Student: The target is the addiction module antidote protein of the HigA family.

Its sequence is: MVMFKPPHPGSLIAEYLEDNDISMRSLAKQLGVSAASLSKVSGGKASVSPEMALRLEAGLGISARLWLSMQAACDLHKARENTDVSGVPLHPGLVTSQGSDGTA

The starting binder is: MSENLNDEETFDRLESVKVNLFRAADNYEDMSKEDFKKALEEIKKELDFLEKNIEKMEGKEKKKAKRILKILRYSLKFLKKLL

Modelled complex:
Amino acid sequence: MVMFKPPHPGSLIAEYLEDNDISMRSLAKQLGVSAASLSKVSGGKASVSPEMALRLEAGLGISARLWLSMQAACDLHKARENTDVSGVPLHPGLVTSQGSDGTA
Amino acid sequence: MSENLNDEETFDRLESVKVNLFRAADNYEDMSKEDFKKALEEIKKELDFLEKNIEKMEGKEKKKAKRILKILRYSLKFLKKLL
């Protein structure tokens, strides 16, 4: 199991803008979104939504699926830190008849 | 891999790299750190190979392939941050 903190996908936007000398305002205009909205995503303060992912694919060429996969990785990492599933047993229909609750 | 590729083969392999990037991004939590690193290293080797072949291409197809390559290299760079 990989035990590392995935970066927010918005960091890729910031890096792309810097590397290509493109302003946030210019990219936001090209994508048809407000600069404030794009800035929140780029800074990690808002999620990359499916709509934003499609706009980023159209504008930057990086696939919507990759944007969403990276957002899911970030979200799942946070959820694992905040969600206790130790009390969630495997559904009884999937447990072998030899299973016990750990008395072995 | 120093073999010559035609344009169609080059684009097919660029698409395969894209699929491998998706797989790595989707599955990294179920992979060991070593396996994830190895997967990204294989992707980088493929991109380096394809870059050499793209430099031999001409015209509009070269420009298209170079743009795809740049996109995939940024995607790889981003995934490397998970290490």

Tutor: Every structure and every effect on binding here is a model's prediction, with nothing measured in an assay.

Student: What happens with the binder mutations Ala25 to Gly, Asp26 to Leu and Ser32 to Asn?

Tutor: Together they are predicted to be deleterious, so the start remains the running best. In the binder's first helix, Asp26 forms a salt bridge with target Arg65 and a hydrogen bond with target Ser69, while binder Ala25 and Ser32 only graze the target. A leucine side chain can make neither bond, and glycine tends to loosen helices. Either could matter, but the variant cannot be placed reliably on the target.

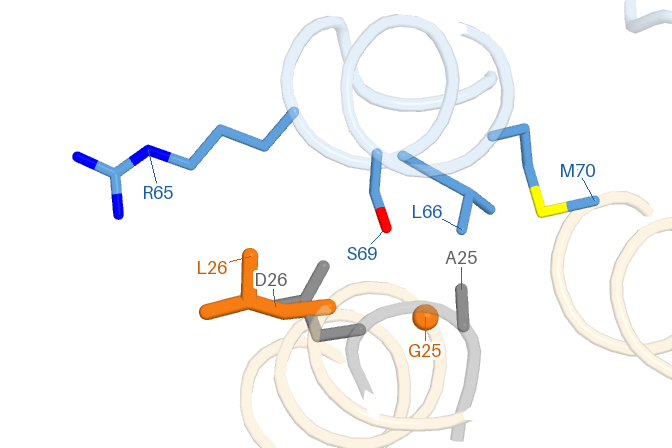
Ala25 to Gly and Asp26 to Leu near target Arg65, Leu66 and Ser69, with old side chains gray, new ones orange and target residues blue. Each close-up shows one of several predicted models, with close polar atoms joined by dashes; the text follows the consensus of the predictions, so the two can differ.

Student: And Asp26 to Glu alone?

Tutor: Predicted binding is essentially unchanged, and the mutation is not kept. The longer acid still pairs with target Arg65 but gives up the hydrogen bond to target Ser69, which suggests that bond is dispensable here.

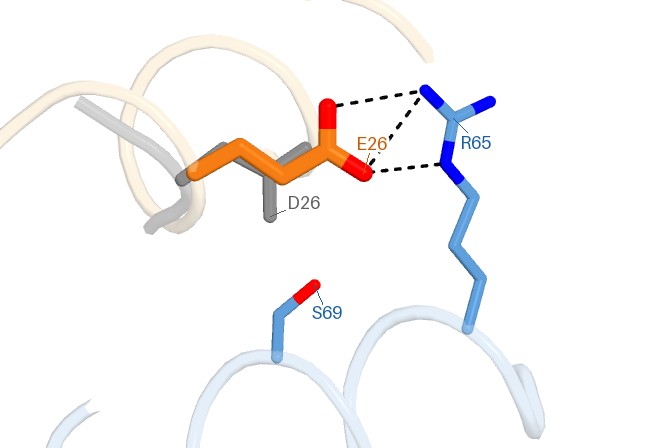
Asp26 to Glu beside target Arg65 and Ser69.

Student: How about Tyr28 to Ile with Lys81 to Ile?

Tutor: The pair is predicted to be neutral, so the start stays. Binder Tyr28 rests against target Ala73, whereas isoleucine only brushes that residue and target Met1. In the binder's third helix, Ile81 keeps lysine's contact with target Pro7 but loses its salt bridge to target Glu15. That bridge does not appear essential.

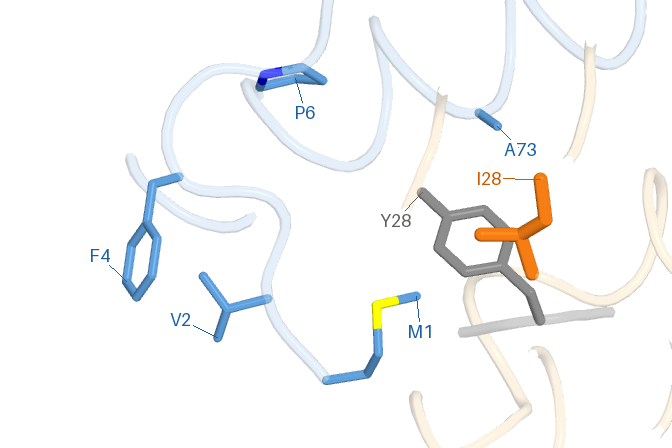
Tyr28 to Ile with target Met1, Phe4, Pro6 and Ala73.

Student: What of Tyr74 to Asn, Phe78 to Leu and Lys81 to Phe?

Tutor: Predicted binding is reduced, and the variant is set aside. Binder Tyr74 lies against target Leu12, Tyr16 and Asp19, hydrogen bonding to the last. Binder Phe78 nestles among target Pro7, His8, Pro9, Leu12 and Met70. Smaller side chains probably cover this largely nonpolar surface less well, though no dependable complex emerges and no single mutation can be blamed.

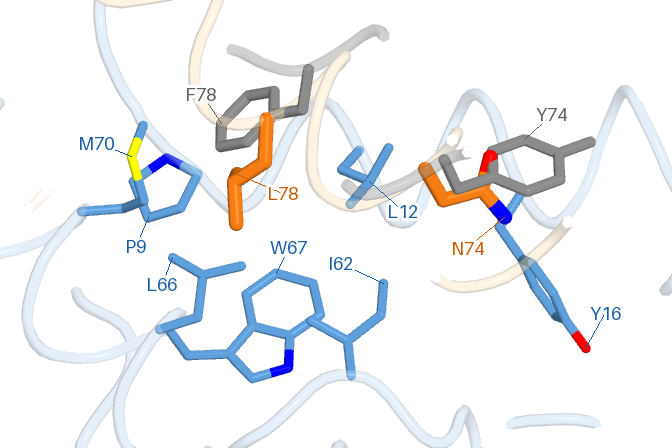
Phe78 to Leu and Tyr74 to Asn among target Pro9, Leu12, Tyr16 and Met70.

Student: What do Tyr28 to Phe and Leu82 to Tyr do?

Tutor: They are predicted to be strongly beneficial, and this variant becomes the running best. Binder Phe28 keeps target Ala73 and adds target Phe4, which binder Lys33 now touches too. Binder Leu82 met target Pro6 and Met70; tyrosine instead spans target Pro6, Pro7 and Ala73, and its backbone hydrogen bonds to that of target Lys5.

Aromatic rings sit well against prolines and other rings, so a better fit to the target's N-terminal loop is a plausible reason, although the mutations share the credit. The gain comes despite binder Asp26 losing its salt bridge.

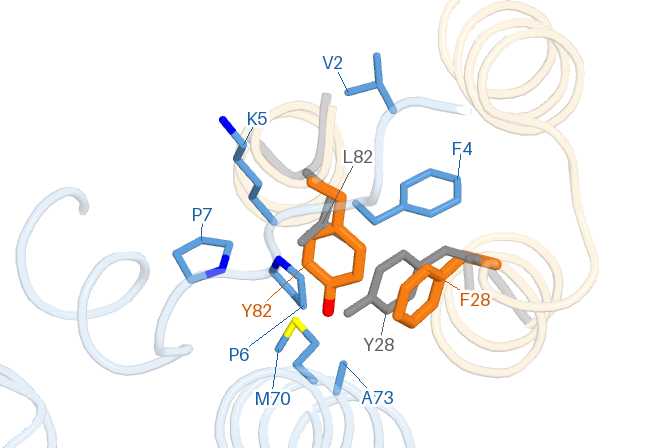
Leu82 to Tyr and Tyr28 to Phe with target Phe4, Lys5, Pro6, Pro7 and Ala73.

Student: From there, what about Lys70 to Gln, Tyr74 to Asn and Tyr82 to Leu?

Tutor: Predicted binding is greatly reduced, so none is kept. In the running best, binder Lys70 hydrogen bonds to target Asn20, binder Tyr74 to target Asp19 and Asn20, and binder Tyr82 holds the N-terminal loop. The variant has no trustworthy bound arrangement, perhaps because the third helix loses support along its length.

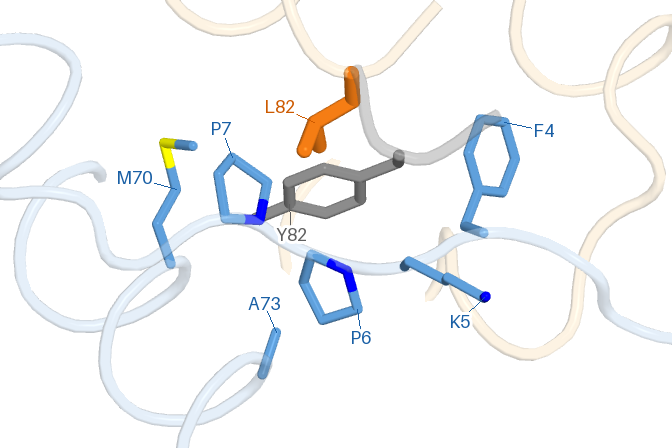
Tyr82 to Leu near target Lys5, Pro6, Pro7 and Ala73.

Student: And Phe22 to Glu, Asp26 to Glu and Lys33 to Pro?

Tutor: This combination is predicted to be beneficial, and all three enter the running best. Binder Phe22 leaned on target Arg65 and Ser69; glutamate stays against Arg65 and hydrogen bonds to target Ser63. Binder Glu26 trades a backbone hydrogen bond with target Ser69 for a restored salt bridge to Arg65. In the second helix, binder Pro33 touches target Val2 as well as Phe4. Acids plausibly suit the arginine's surroundings, but Asp26 to Glu was neutral alone earlier, and the contributions here cannot be separated.

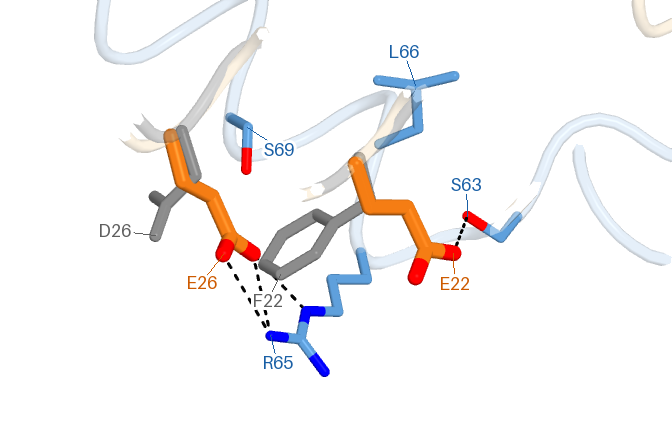
Phe22 to Glu and Asp26 to Glu beside target Ser63, Arg65 and Ser69.

Student: What does Ile71 to Gly do?

Tutor: Predicted binding is improved, and Gly71 is carried forward. In the third helix, isoleucine pressed against target Leu60, Gly61 and Ile62, which glycine hardly reaches. Meanwhile binder Lys18 gains contact with target Ser63, and binder Tyr74 with target Leu12. Glycine usually costs helix stability, but removing bulk here may let the neighbors settle closer.

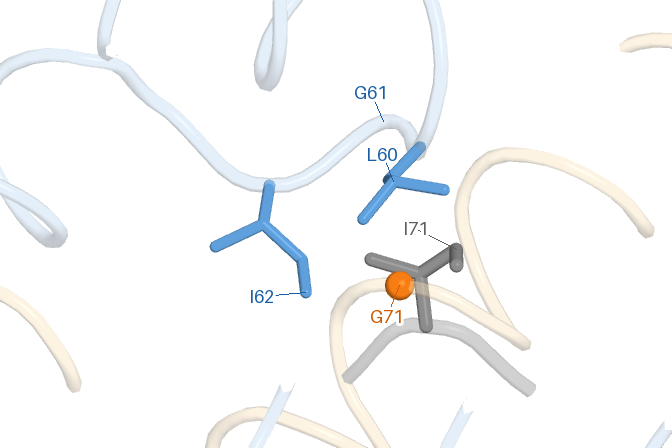
Ile71 to Gly opposite target Leu60, Gly61 and Ile62.

Student: How does Ala25 to Asp with Tyr74 to Thr fare?

Tutor: It is predicted to be strongly deleterious and is dropped. Binder Asp25 makes fuller contact with target Leu66 and hydrogen bonds to target Ser69. Binder Thr74, however, meets only target Ile62, abandoning target Leu12, Tyr16, Asp19 and Asn20. The binder shifts, its Phe28 leaves target Pro6 and Ala73, and its Glu29 loses a salt bridge to target Arg80. The missing ring is a likely cause, though the new charge may contribute.

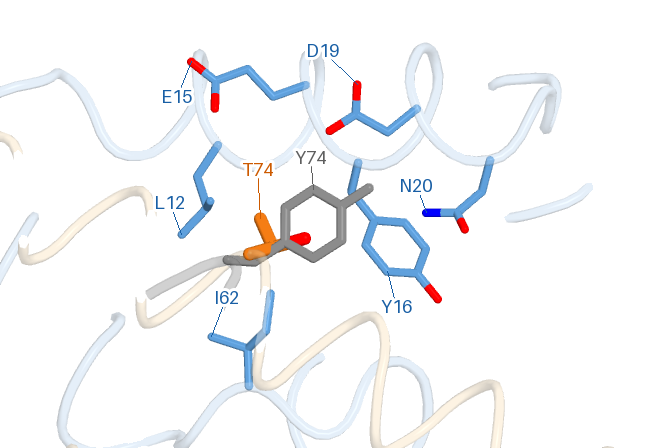
Tyr74 to Thr with target Leu12, Tyr16, Asp19, Asn20 and Ile62.

Student: What about Glu26 to Asp, Lys77 to Asp and Leu83 to Met?

Tutor: Predicted binding is sharply reduced, and the running best stands. Binder Asp26 still pairs with target Arg65, while binder Met83 has less contact with target Phe4 than leucine had. Binder Lys77 formed a salt bridge with target Glu15, but aspartate finds no lasting partner. This charge reversal beside an acidic stretch of the target is the leading suspect, although no variant isolates it.

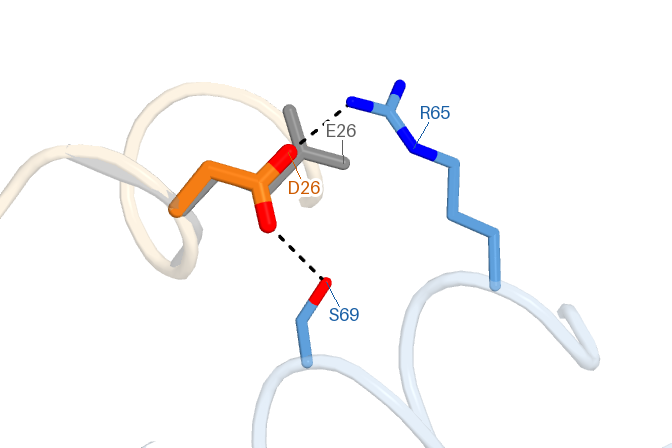
Glu26 to Asp beside target Arg65 and Ser69.

Student: And Phe28 to Lys by itself?

Tutor: That is predicted to be strongly deleterious, so phenylalanine stays. Its ring lay against target Phe4, Pro6 and Ala73, whereas lysine reaches only target Met1. Binder Phe36, Tyr74 and Phe78 also lose contacts. With a single mutation, the effect belongs to position 28, and the likely reason is that a flexible, charged chain suits this nonpolar patch poorly.

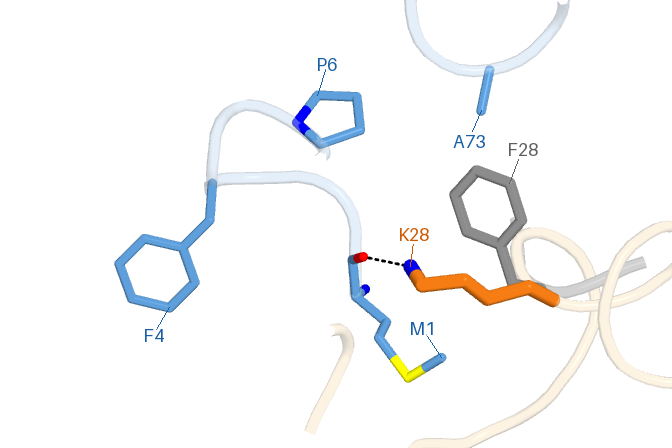
Phe28 to Lys with target Met1, Phe4, Pro6 and Ala73.

Student: What follows from Tyr74 to Glu, Phe78 to Glu and Tyr82 to Leu?

Tutor: Predicted binding is greatly reduced, and the variant is discarded. These binder rings covered the target from Lys5 to Asn20, and without them no convincing placement is found. The new acids would probably face nonpolar residues and lie near target Glu15 and Asp19, adding repulsion to lost packing.

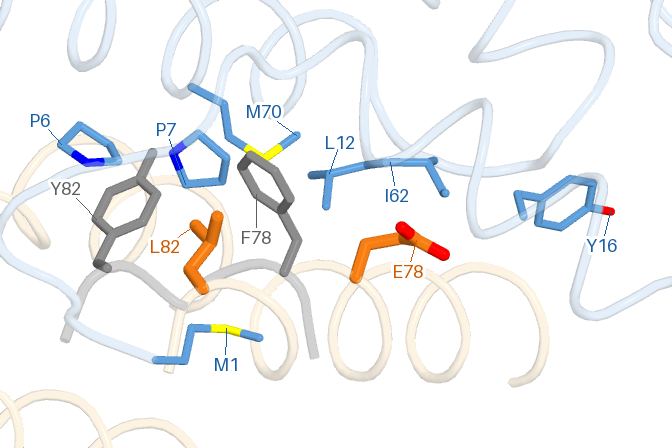
Phe78 to Glu and Tyr82 to Leu near target Pro6, Pro7, Leu12 and Met70.

Student: How about Leu21 to Tyr and Pro33 to Val?

Tutor: The pair is predicted to be strongly deleterious and is not kept. Binder Leu21 only skimmed target Leu66, and binder Pro33 by now only skims target Phe4. Tyrosine sits more fully against Leu66, and valine against target Val2 and Phe4. These added contacts do not explain the result.

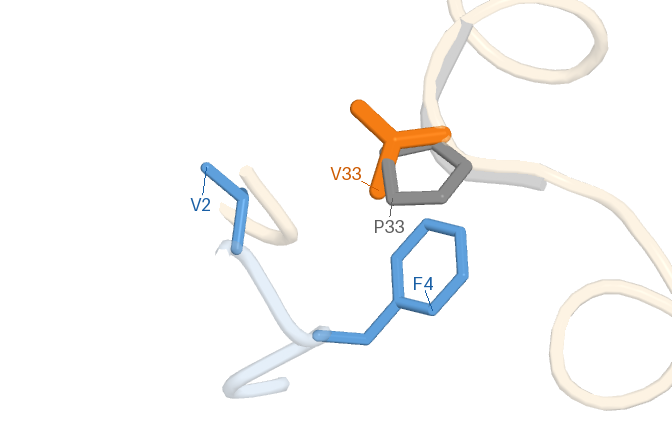
Pro33 to Val beside target Val2 and Phe4.

Student: What does Tyr82 to Thr do alone?

Tutor: Predicted binding is reduced, so tyrosine remains. Threonine preserves the backbone hydrogen bond with target Lys5 and the contact with target Pro6, but falls short of target Pro7 and Ala73. This suggests that the ring's reach matters beyond the backbone pairing.

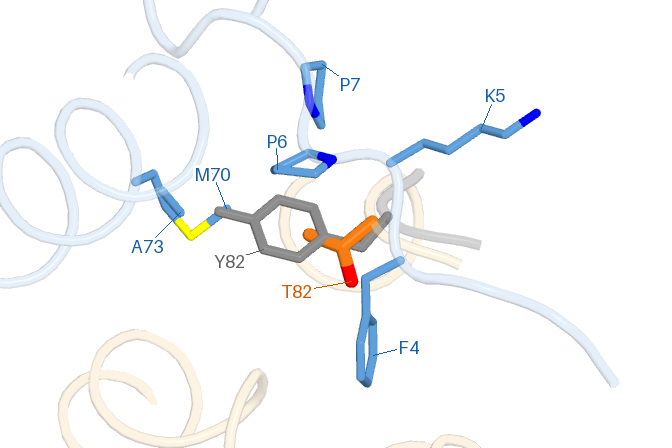
Tyr82 to Thr with target Lys5, Pro6, Pro7 and Ala73.

Student: And Tyr74 to Gln with Phe78 to Leu?

Tutor: These are predicted to be strongly deleterious, and neither is adopted. Binder Gln74 retains only target Tyr16, losing the hydrogen bonds to target Asp19 and Asn20. Binder Leu78 keeps target Leu12 and Met70 but misses target Pro7, His8 and Pro9. Binder Tyr82 also loses its backbone bond. Keeping polarity at 74 and hydrophobicity at 78 is apparently not enough to replace both rings.

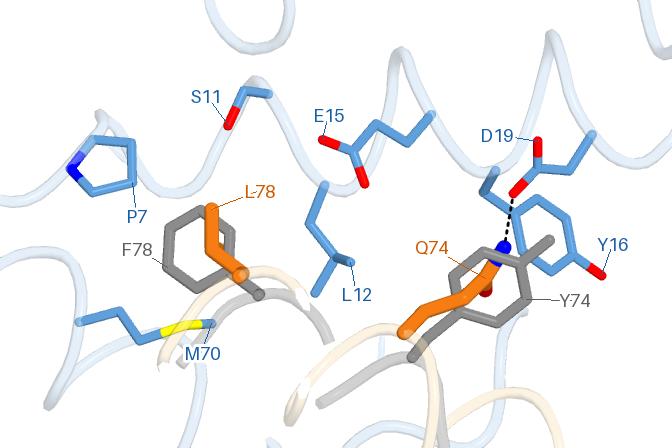
Phe78 to Leu and Tyr74 to Gln among target Pro7, Leu12, Tyr16, Asp19 and Met70.

Student: What about Ala25 to Thr?

Tutor: Predicted binding is about unchanged, so alanine stays. It lightly touched target Leu66 and Ser69, while threonine fits against both and reaches target Met70. There seems to be room for a slightly larger side chain, with no evident reward.

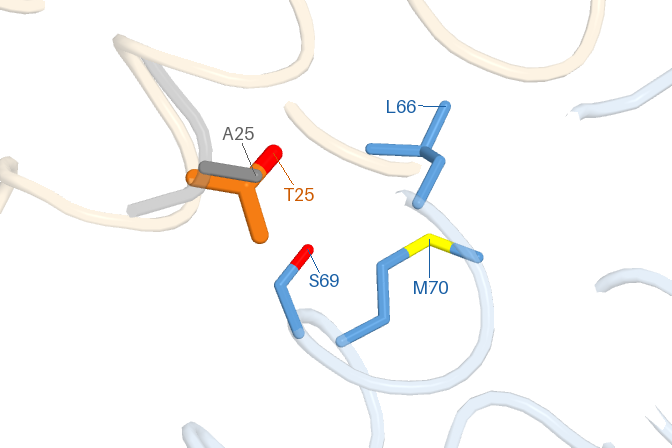
Ala25 to Thr facing target Leu66, Ser69 and Met70.

Student: How do Phe28 to Tyr, Glu61 to Asp and Lys64 to Glu fare?

Tutor: They are predicted to be neutral, leaving the running best in place. Binder Tyr28 meets target Phe4, Pro6 and Ala73 just as phenylalanine does, and binder positions 61 and 64 have no persistent target contact before or after. Either ring seems to serve at 28, hinting that Leu82 to Tyr drove the earlier joint gain, though the background differs.

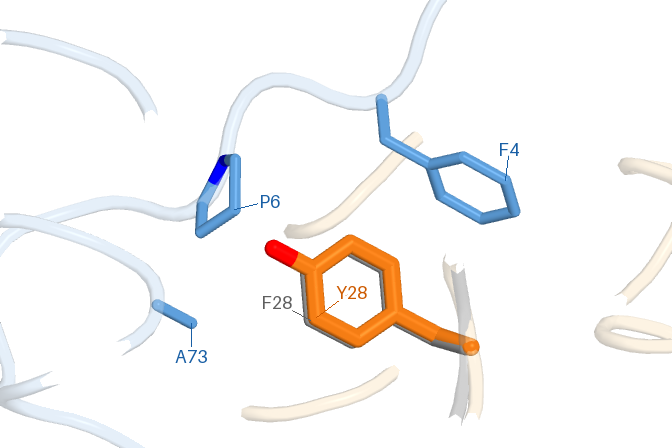
Phe28 to Tyr with target Phe4, Pro6 and Ala73.

Student: Which design is best overall?

Tutor: It is the variant carrying Phe22 to Glu, Asp26 to Glu, Tyr28 to Phe, Lys33 to Pro, Ile71 to Gly and Leu82 to Tyr. Its predicted binding is greatly improved over the start, and its interface is modelled with confidence.

Its sequence is: MSENLNDEETFDRLESVKVNLERAAENFEDMSPEDFKKALEEIKKELDFLEKNIEKMEGKEKKKAKRILKGLRYSLKFLKKYL

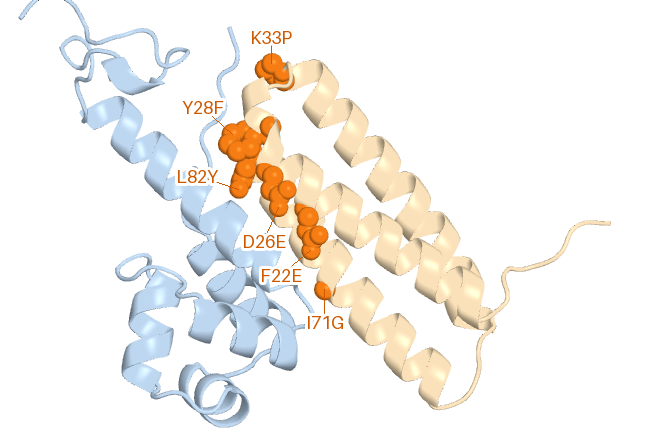
The whole final complex, with the target pale blue, the binder pale orange and side chains that differ from the start as orange spheres.

Student: What does this target want from a binder?

Tutor: The predictions favor aromatic rings over the target's N-terminal loop and nearby helices. Single mutations support a ring at binder position 28, against target Phe4, Pro6 and Ala73, and tyrosine at 82, along target Lys5 to Pro7. Combined mutations point to binder Tyr74, which joins packing with hydrogen bonds, and binder Phe78, which bridges the loop and target Leu12 and Met70.

Around the rings, they favor complementary charges: acids at binder positions 22 and 26 near target Arg65, and lysine at 77 facing target Glu15, though this evidence also comes from combinations. Glycine is preferred to isoleucine at binder position 71, and alanine or threonine fits at 25.

They disfavor lysine at binder position 28, shrinking the third helix's rings, probably an acid at 77, and the pairing of Tyr21 with Val33. Added contact alone is no assurance of better predicted binding.